# Substitutions in a nanobody against a BolA family protein

A phenylalanine on one helix marks the binding site considered here, with glutamines as its neighbours and loops nearby. It belongs to the target, a bacterial BolA family transcriptional regulator, and the binder is a nanobody of 121 residues. All structures and binding effects described here are computed, and none has been measured.

Target sequence: MDSQALYAILAEALPEAELKINGGEGKYSVSVVGSVFEGLTSVKRQQFIYQFINEHINSGEIHAVTMQLQTPSEKLVSEPT

Starting nanobody: QVQLQESGGGLVQAGGSLRLSCAASGTTVSENVMGWYRQAPGKEREFVAAINSAGGTAYADSVKGRFTISRDNAKNTVYLQMNSLKPEDTAVYYCAVQEYDESTGKFYQYWGQGTQVTVSS

This is the structural model for those sequences.
Amino acid sequence: MDSQALYAILAEALPEAELKINGGEGKYSVSVVGSVFEGLTSVKRQQFIYQFINEHINSGEIHAVTMQLQTPSEKLVSEPT
Amino acid sequence: QVQLQESGGGLVQAGGSLRLSCAASGTTVSENVMGWYRQAPGKEREFVAAINSAGGTAYADSVKGRFTISRDNAKNTVYLQMNSLKPEDTAVYYCAVQEYDESTGKFYQYWGQGTQVTVSS
Repeated sequence: MDSQALYAILAEALPEAELKINGGEGKYSVSVVGSVFEGLTSVKRQQFIYQFINEHINSGEIHAVTMQLQTPSEKLVSEPT
Repeated sequence: QVQLQESGGGLVQAGGSLRLSCAASGTTVSENVMGWYRQAPGKEREFVAAINSAGGTAYADSVKGRFTISRDNAKNTVYLQMNSLKPEDTAVYYCAVQEYDESTGKFYQYWGQGTQVTVSS
């Protein structure tokens, strides 16, 4: 699956989130910063993202995805000044 | 066993409103990600709306501001309020649940049977 196609899927669903995607040929690194993650554990954040791509994983278009899923507050605290 | 039963579809004029319901059994809507998807004839299924366990929501751009996802945890039911309907909203609407299975460490998606929404001009 083209990384731009993966980007389009997630951007359509999460237009207010900051989204970065790297990789290709079925292996991707996905970074999402969005307030939608507030109140969620890491597993629950992954659960939310997986719903958008589960069919592509099942079809074999995606083999592996590494995720970094943050709220805006978490991103601000983790950034160097 | 996870079962999702959609209802509330039908024929409506452009500019009208419908409310879809998705009654769930074998899963808890408040503990999972619930979503609505739609598929028009000859097209791929597309994302419409989702609500996560903390109440956070996401919407496709094409429906944002017109559709609202909500849930009633006591009834174990998810809703899609569709306002300002357009002919391009015509599709079969599916309810879905994304569950996490701790025993396998995997995420699973289950689907309802779908309910037809037809918006006439």

Numbering runs sequentially along each chain and follows no antibody scheme. In the starting model, the nanobody's Val33, Ala50, Asn52 and Ala58 surround the target's Phe48. Its third complementarity-determining region (CDR3) lies along the same target helix, from Val43 to Gln51. Each trial alters the baseline, the best nanobody so far, and is compared with it.

## Trial 1: Val33 to Ile and Tyr108 to Leu

Val33, in CDR1, rests against the target's Gln47, Phe48 and Gln51, while Tyr108, in CDR3, has no lasting contact with the target. Changing them to Ile and Leu gives a large predicted loss, and the baseline stands. The variant cannot be placed reliably on the target. Isoleucine may crowd the interface, or the tyrosine may support its own loop; this pair cannot distinguish the two.

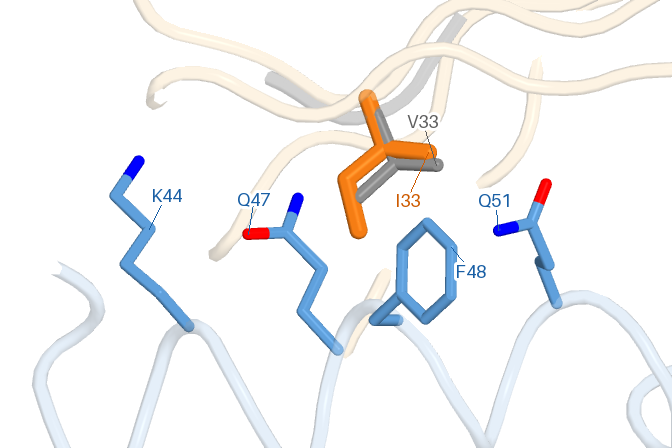
Val33 to Ile beside the target's Lys44, Gln47, Phe48 and Gln51, with the old side chain gray, the new one orange and target residues blue. Only one of the repeated predictions is pictured each time, with dashes for its possible hydrogen bonds; the text counts only contacts that most of the models share.

## Trial 2: Ser53 to Gly and Tyr100 to Trp

Ser53, in CDR2, grazes the target's Leu40 and Lys44, and Tyr100, in CDR3, leans on its Val43. With Gly and Trp in their places, the design is far inferior by the score and is discarded. No dependable pose emerges. A looser CDR2 or a bulkier ring could each be responsible.

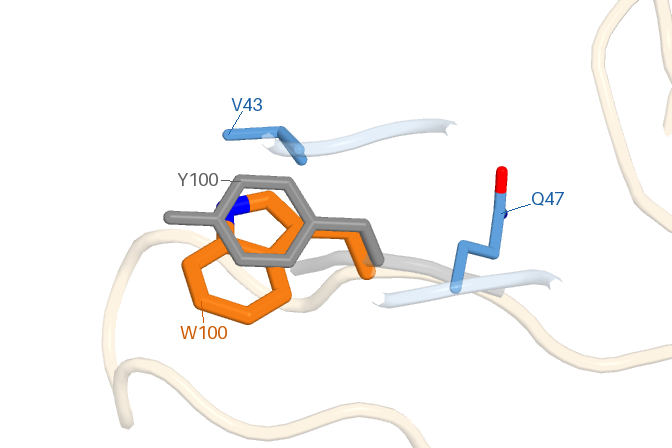
Tyr100 to Trp, overlaid on the earlier pose, near the target's Val43 and Gln47.

## Trial 3: Glu99 to Asp

Glu99, in CDR3, only brushes the target's Gln47. Aspartate keeps the charge on a side chain one carbon shorter. The result is a predicted gain, and Asp99 enters the baseline.

Asp99 is just as peripheral, but the nanobody's Gln98 gains a hydrogen bond to the target's Asn54, and its Gln109 gains one to the backbone of the target's Gln51. The binder's Ala60 loses contact with the target's Glu12. The benefit is probably indirect, arising from how CDR3 settles against the helix.

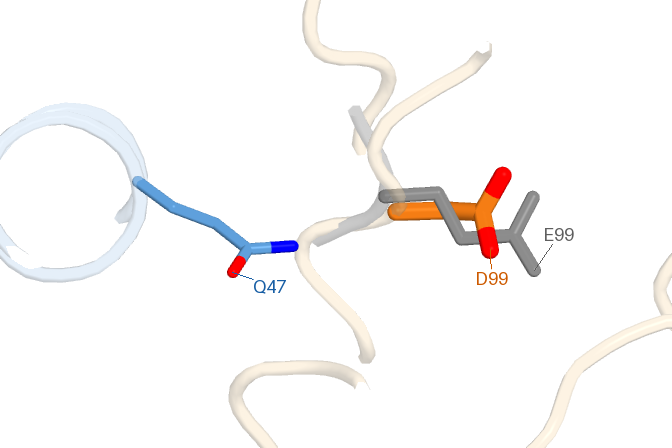
Glu99 to Asp beside the target's Gln47.

## Trial 4: Ala50 to Ser and Phe107 to Leu

Ala50, in CDR2, touches the target's Phe48, while Phe107, in CDR3, covers its Val43, Gln46, Gln47 and Tyr50. Serine and leucine here bring a large predicted loss, so neither is kept. The binding mode becomes uncertain. One substitution puts a hydroxyl against a nonpolar ring and the other removes a broad aromatic face, and either could be costly.

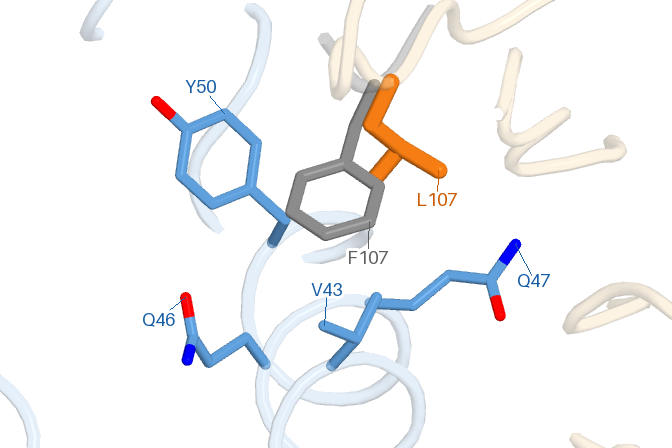
Phe107 to Leu, overlaid on the earlier pose, with the target's Val43, Gln46, Gln47 and Tyr50.

## Trial 5: Asn52 to His

Asn52, in CDR2, hydrogen-bonds to the backbone of the target's Val36 and lies against its Leu40 and Phe48. The histidine variant is far inferior by the score and is dropped. It has no trustworthy pose. Histidine can also form hydrogen bonds, but its larger ring probably cannot reach the same backbone group while fitting between these nonpolar neighbours.

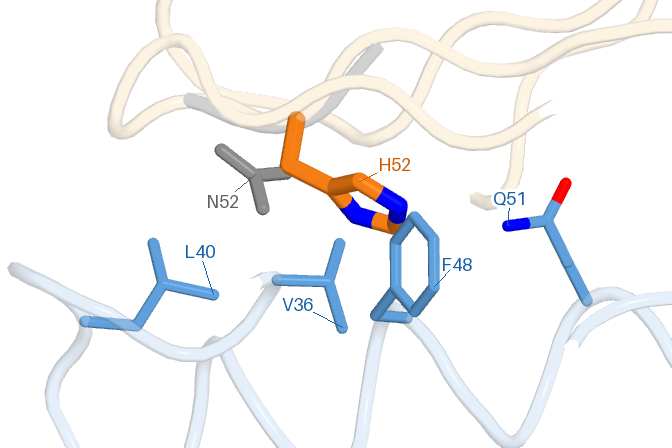
Asn52 to His, overlaid on the earlier pose, among the target's Val36, Leu40, Phe48 and Gln51.

## Trial 6: Ser53 to Gly

Ser53, lightly touching the target's Leu40 and Lys44, now changes to glycine on its own. A predicted loss follows, and serine stays. Gly53 still skims the target's Leu40 but no longer reaches its Lys44. So small a contact may not be the whole explanation, since glycine can also make a loop more flexible.

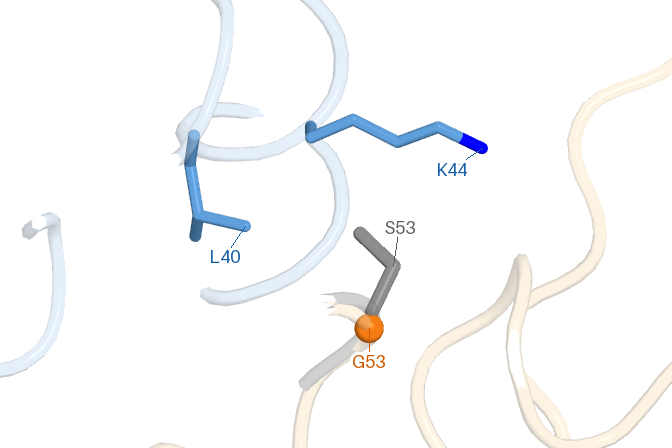
Ser53 to Gly near the target's Leu40 and Lys44.

## Trial 7: Val33 to Ile

In the current baseline, Val33 sits against the target's Gln47 and Phe48. Isoleucine alone adds just one carbon. The predicted loss is large, and valine is retained. Again no reliable complex forms in the model. This substitution could therefore account for trial 1 by itself, and it suggests that the space beside the target's Phe48 is already full.

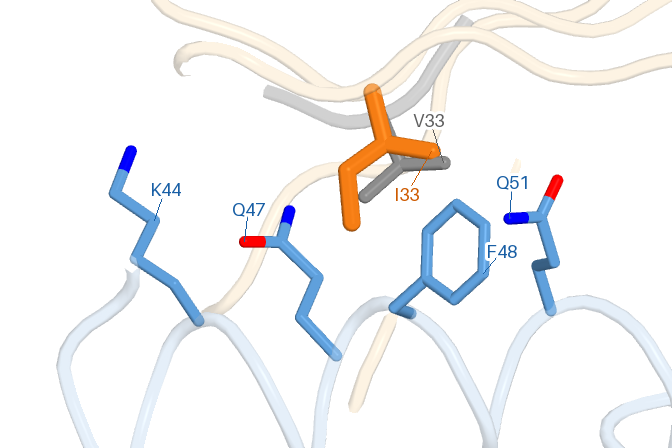
Val33 to Ile with the target's Lys44, Gln47, Phe48 and Gln51.

## Trial 8: Gln98 to Met

Gln98, in CDR3, lies across the target's Gln47, Tyr50 and Gln51 and hydrogen-bonds to its Asn54. Its backbone also bonds to the target's Gln47. With methionine here, the design is superior by the score and becomes the baseline.

Met98 preserves the backbone bond and nestles against all four target residues, while the nanobody's Gln109 takes up hydrogen bonding to Asn54. A flexible nonpolar chain likely suits the tyrosine ring and the glutamines' methylene groups, and it costs less to strip of water than an amide.

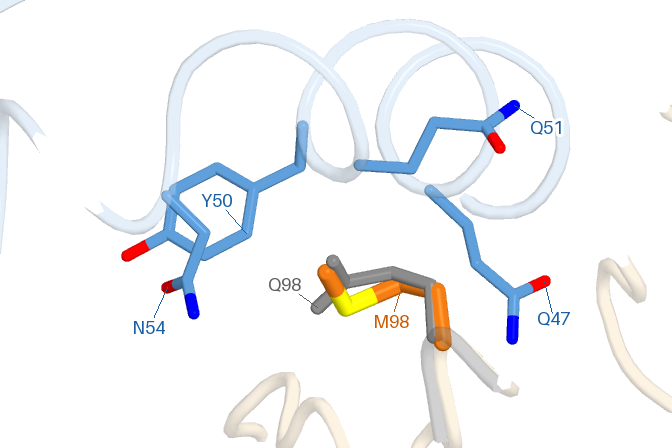
Gln98 to Met against the target's Gln47, Tyr50, Gln51 and Asn54.

## Trial 9: Ala54 to Ser and Gly56 to Trp

In CDR2, Ala54 fits against the target's Gly39 and Leu40, and Gly56 just reaches its Val36. Substituting Ser and Trp produces a large predicted loss, leaving the baseline unchanged.

Trp56 meets the target's Ser35 and Val36, but Ser54 only grazes its Glu38 and Leu40. The binder's Asn52 loses its bond to the target's Val36 and its contact with Leu40, and the binder's Ala50 parts from the target's Phe48. New contacts elsewhere do not compensate. CDR2 appears to be displaced, though neither substitution can be singled out.

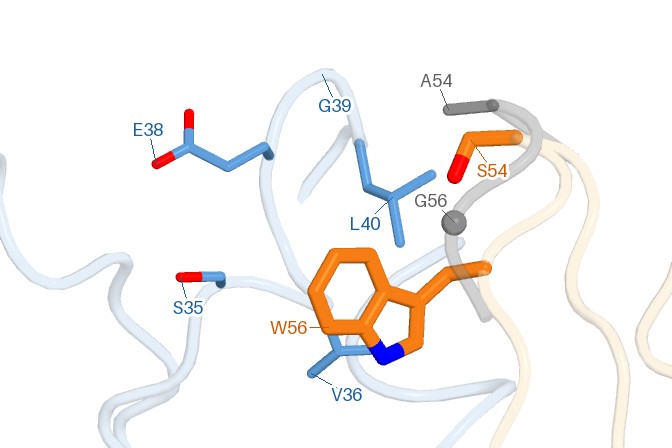
Ala54 to Ser and Gly56 to Trp beside the target's Ser35, Val36, Glu38, Gly39 and Leu40.

## Trial 10: Tyr100 to Lys

Tyr100 rests on the target's Val43, and lysine exchanges its ring for a flexible, charged chain. By the score this variant is far inferior, so tyrosine remains. Lys100 makes no persistent contact with the target. A flat ring probably covers the valine in a way that a side chain drawn toward water cannot.

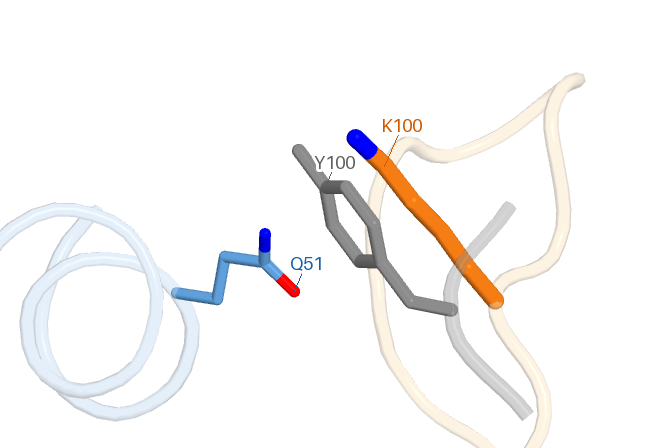
Tyr100 to Lys, with the old binder laid onto the new pose and the target's Gln51 shown.

## Trial 11: Ala50 to Leu

Ala50 presents a single methyl group to the target's Phe48, and leucine offers a larger nonpolar surface. The outcome is a large predicted loss, and alanine is kept.

Leu50 reaches the target's Phe48, Gln51 and Phe52, and the binder's Val33 regains contact with Gln51. However, the binder's Asp61 leaves the target's Pro15, and the binder's Gln109 loses its bond to the target backbone. The added bulk seems to shift the partners, improving local coverage at the expense of the overall fit.

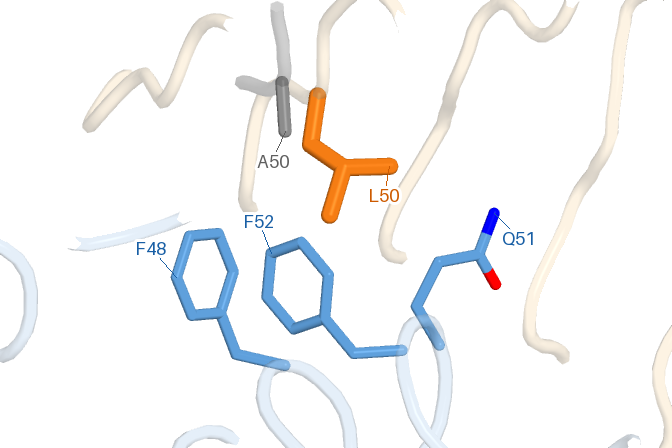
Ala50 to Leu against the target's Phe48, Gln51 and Phe52.

## Trial 12: Tyr59 to Arg

Tyr59, at the end of CDR2, has glancing contact with the target's Ala13 and Pro15. Arginine leaves the score essentially level and is not adopted. Arg59 also skims the target's Glu12 but forms no salt bridge, which may be why the added charge brings no benefit.

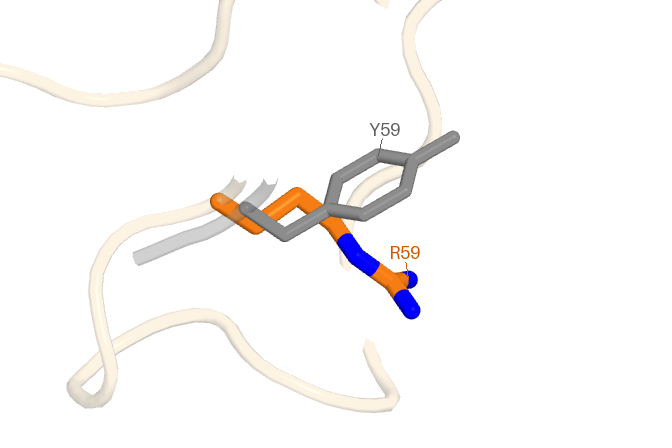
Tyr59 to Arg, with no target residue close enough to be drawn.

## Trial 13: Ser53 to Arg and Tyr100 to Lys

Ser53 borders the target's Leu40 and Lys44, and Tyr100 covers its Val43. Making them Arg and Lys yields a large predicted loss, and both are rejected. The model finds no convincing placement. Lys100 was already damaging alone, so little can be concluded about Arg53, although a positive charge near the target's Lys44 could be unfavorable.

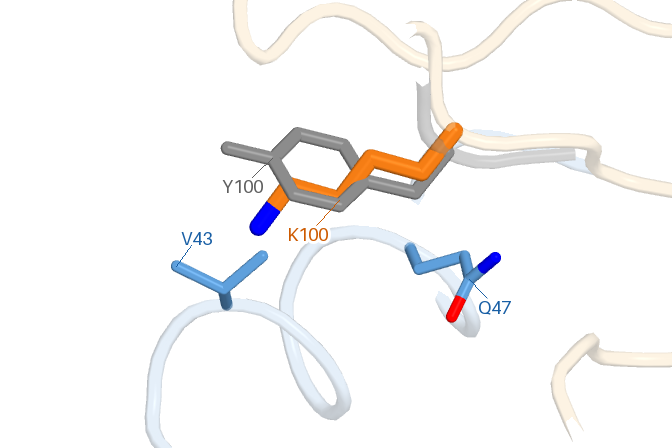
Tyr100 to Lys, overlaid on the earlier pose, near the target's Val43 and Gln47.

## Trial 14: Gly56 to Asp

Gly56 passes close to the target's Val36, and aspartate gives it a short acidic side chain. The variant proves far inferior by the score, so glycine stays. Asp56 presses against that valine, a poor partner for a charge. Since the variant containing Trp56 also fared badly, this position may need glycine's small size or backbone freedom.

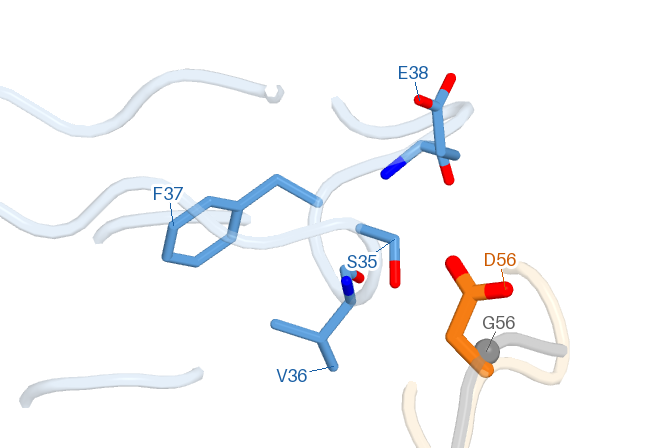
Gly56 to Asp beside the target's Ser35, Val36, Phe37 and Glu38.

## Trial 15: Tyr59 to His and Gly105 to Pro

Tyr59 brushes the target's Ala13 and Pro15, whereas Gly105, in CDR3, has no regular target contact. Histidine and proline together give a predicted gain, and both join the baseline.

His59 only skims the target's Glu12, Ala13 and Pro15, and Pro105 makes no sustained contact. Nearby, the binder's Ala60 returns to the target's Glu12, and the binder's Asp61 forms a backbone-to-backbone hydrogen bond with that glutamate, although this brings two negative charges close. The smaller ring may let the framework approach, or proline may stiffen CDR3. Their contributions cannot be separated.

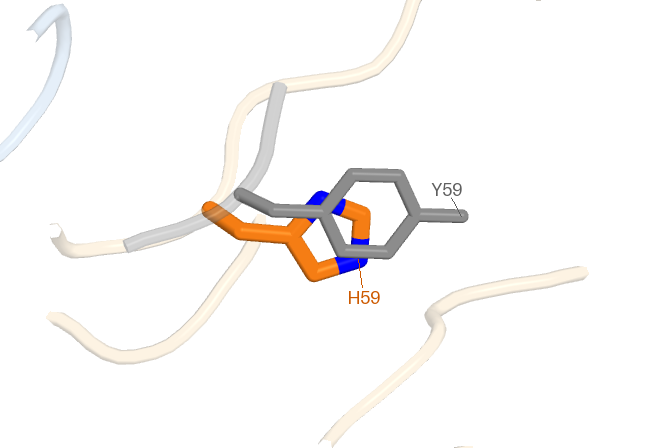
Tyr59 to His, with no target residue near enough to be shown.

## Trial 16: Ser53 to Gly

Ser53 still lightly touches the target's Leu40 and Lys44 when glycine is tried in the new baseline. The design is inferior by the score, and serine is retained. Gly53 keeps only a faint contact with Leu40, while the binder's Val33 picks up the target's Gln51. The agreement with trial 6 suggests that serine helps to shape CDR2.

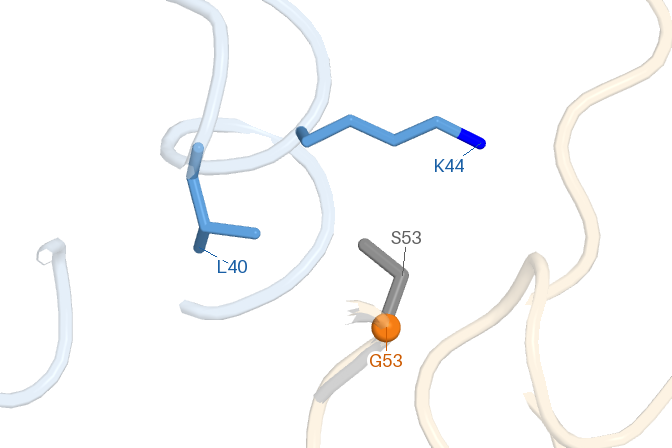
Ser53 to Gly beside the target's Leu40 and Lys44.

## Trial 17: Val33 to His

Val33 remains against the target's Gln47 and Phe48, and histidine puts a polar ring in its place. This causes a large predicted loss, so the baseline holds. No credible pose is found. Isoleucine and histidine differ in chemistry but are both larger than valine, which points to size as the likely limit.

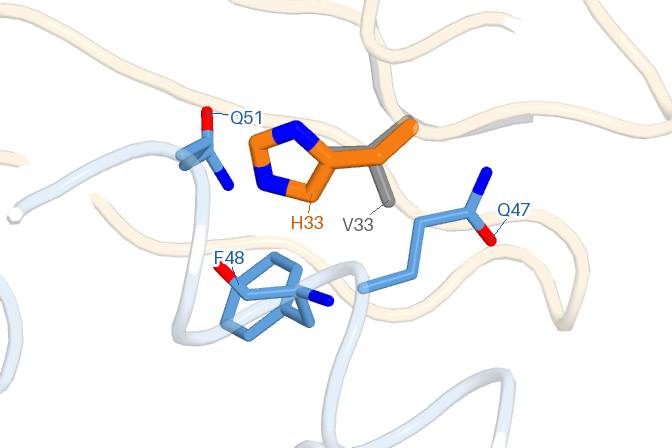
Val33 to His, overlaid on the earlier pose, with the target's Gln47, Phe48 and Gln51.

## The resulting nanobody

The best design is the one from trial 15, carrying Tyr59 to His, Gln98 to Met, Glu99 to Asp and Gly105 to Pro. It is far superior to the starting nanobody by the score, and its interface is predicted with confidence.

Final sequence: QVQLQESGGGLVQAGGSLRLSCAASGTTVSENVMGWYRQAPGKEREFVAAINSAGGTAHADSVKGRFTISRDNAKNTVYLQMNSLKPEDTAVYYCAVMDYDESTPKFYQYWGQGTQVTVSS

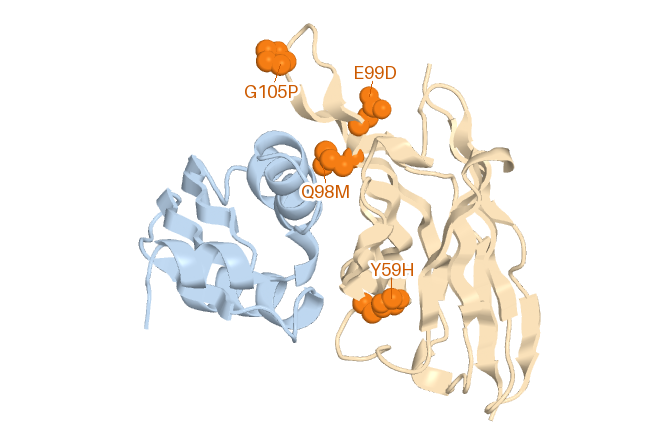
The whole final complex, with the target pale blue, the binder pale orange and the side chains that differ from the start as orange spheres.

## What this target wants from a binder

Around the target's Phe48, the predictions favor compact binder side chains: Val33, Ala50 and Asn52, the last also bonding to the target's backbone. Larger residues at any of these positions are best avoided. The rest of CDR2 fares best with Ser53, Ala54 and Gly56, although Ala54 was never changed alone.

Along the target helix, the predictions favor nonpolar cover from the binder's Met98 and Tyr100, with the short Asp99 between them and no lysine at position 100. The binder's Phe107 adds a broad aromatic contact, though its contribution was not isolated. His59 and Pro105 are supported only as a pair.

The modelled interface also draws on framework residues that were never varied. The binder's Tyr37 hydrogen-bonds to the target's Gln51, its Phe47 meets the target's Ala13 and Phe52, and its Arg45 and Lys64 form salt bridges with the target's Glu55 and Glu16, respectively. Overall, the predictions favor preserving the close fit around the target's Phe48 and refining the surrounding contacts without adding bulk at the centre.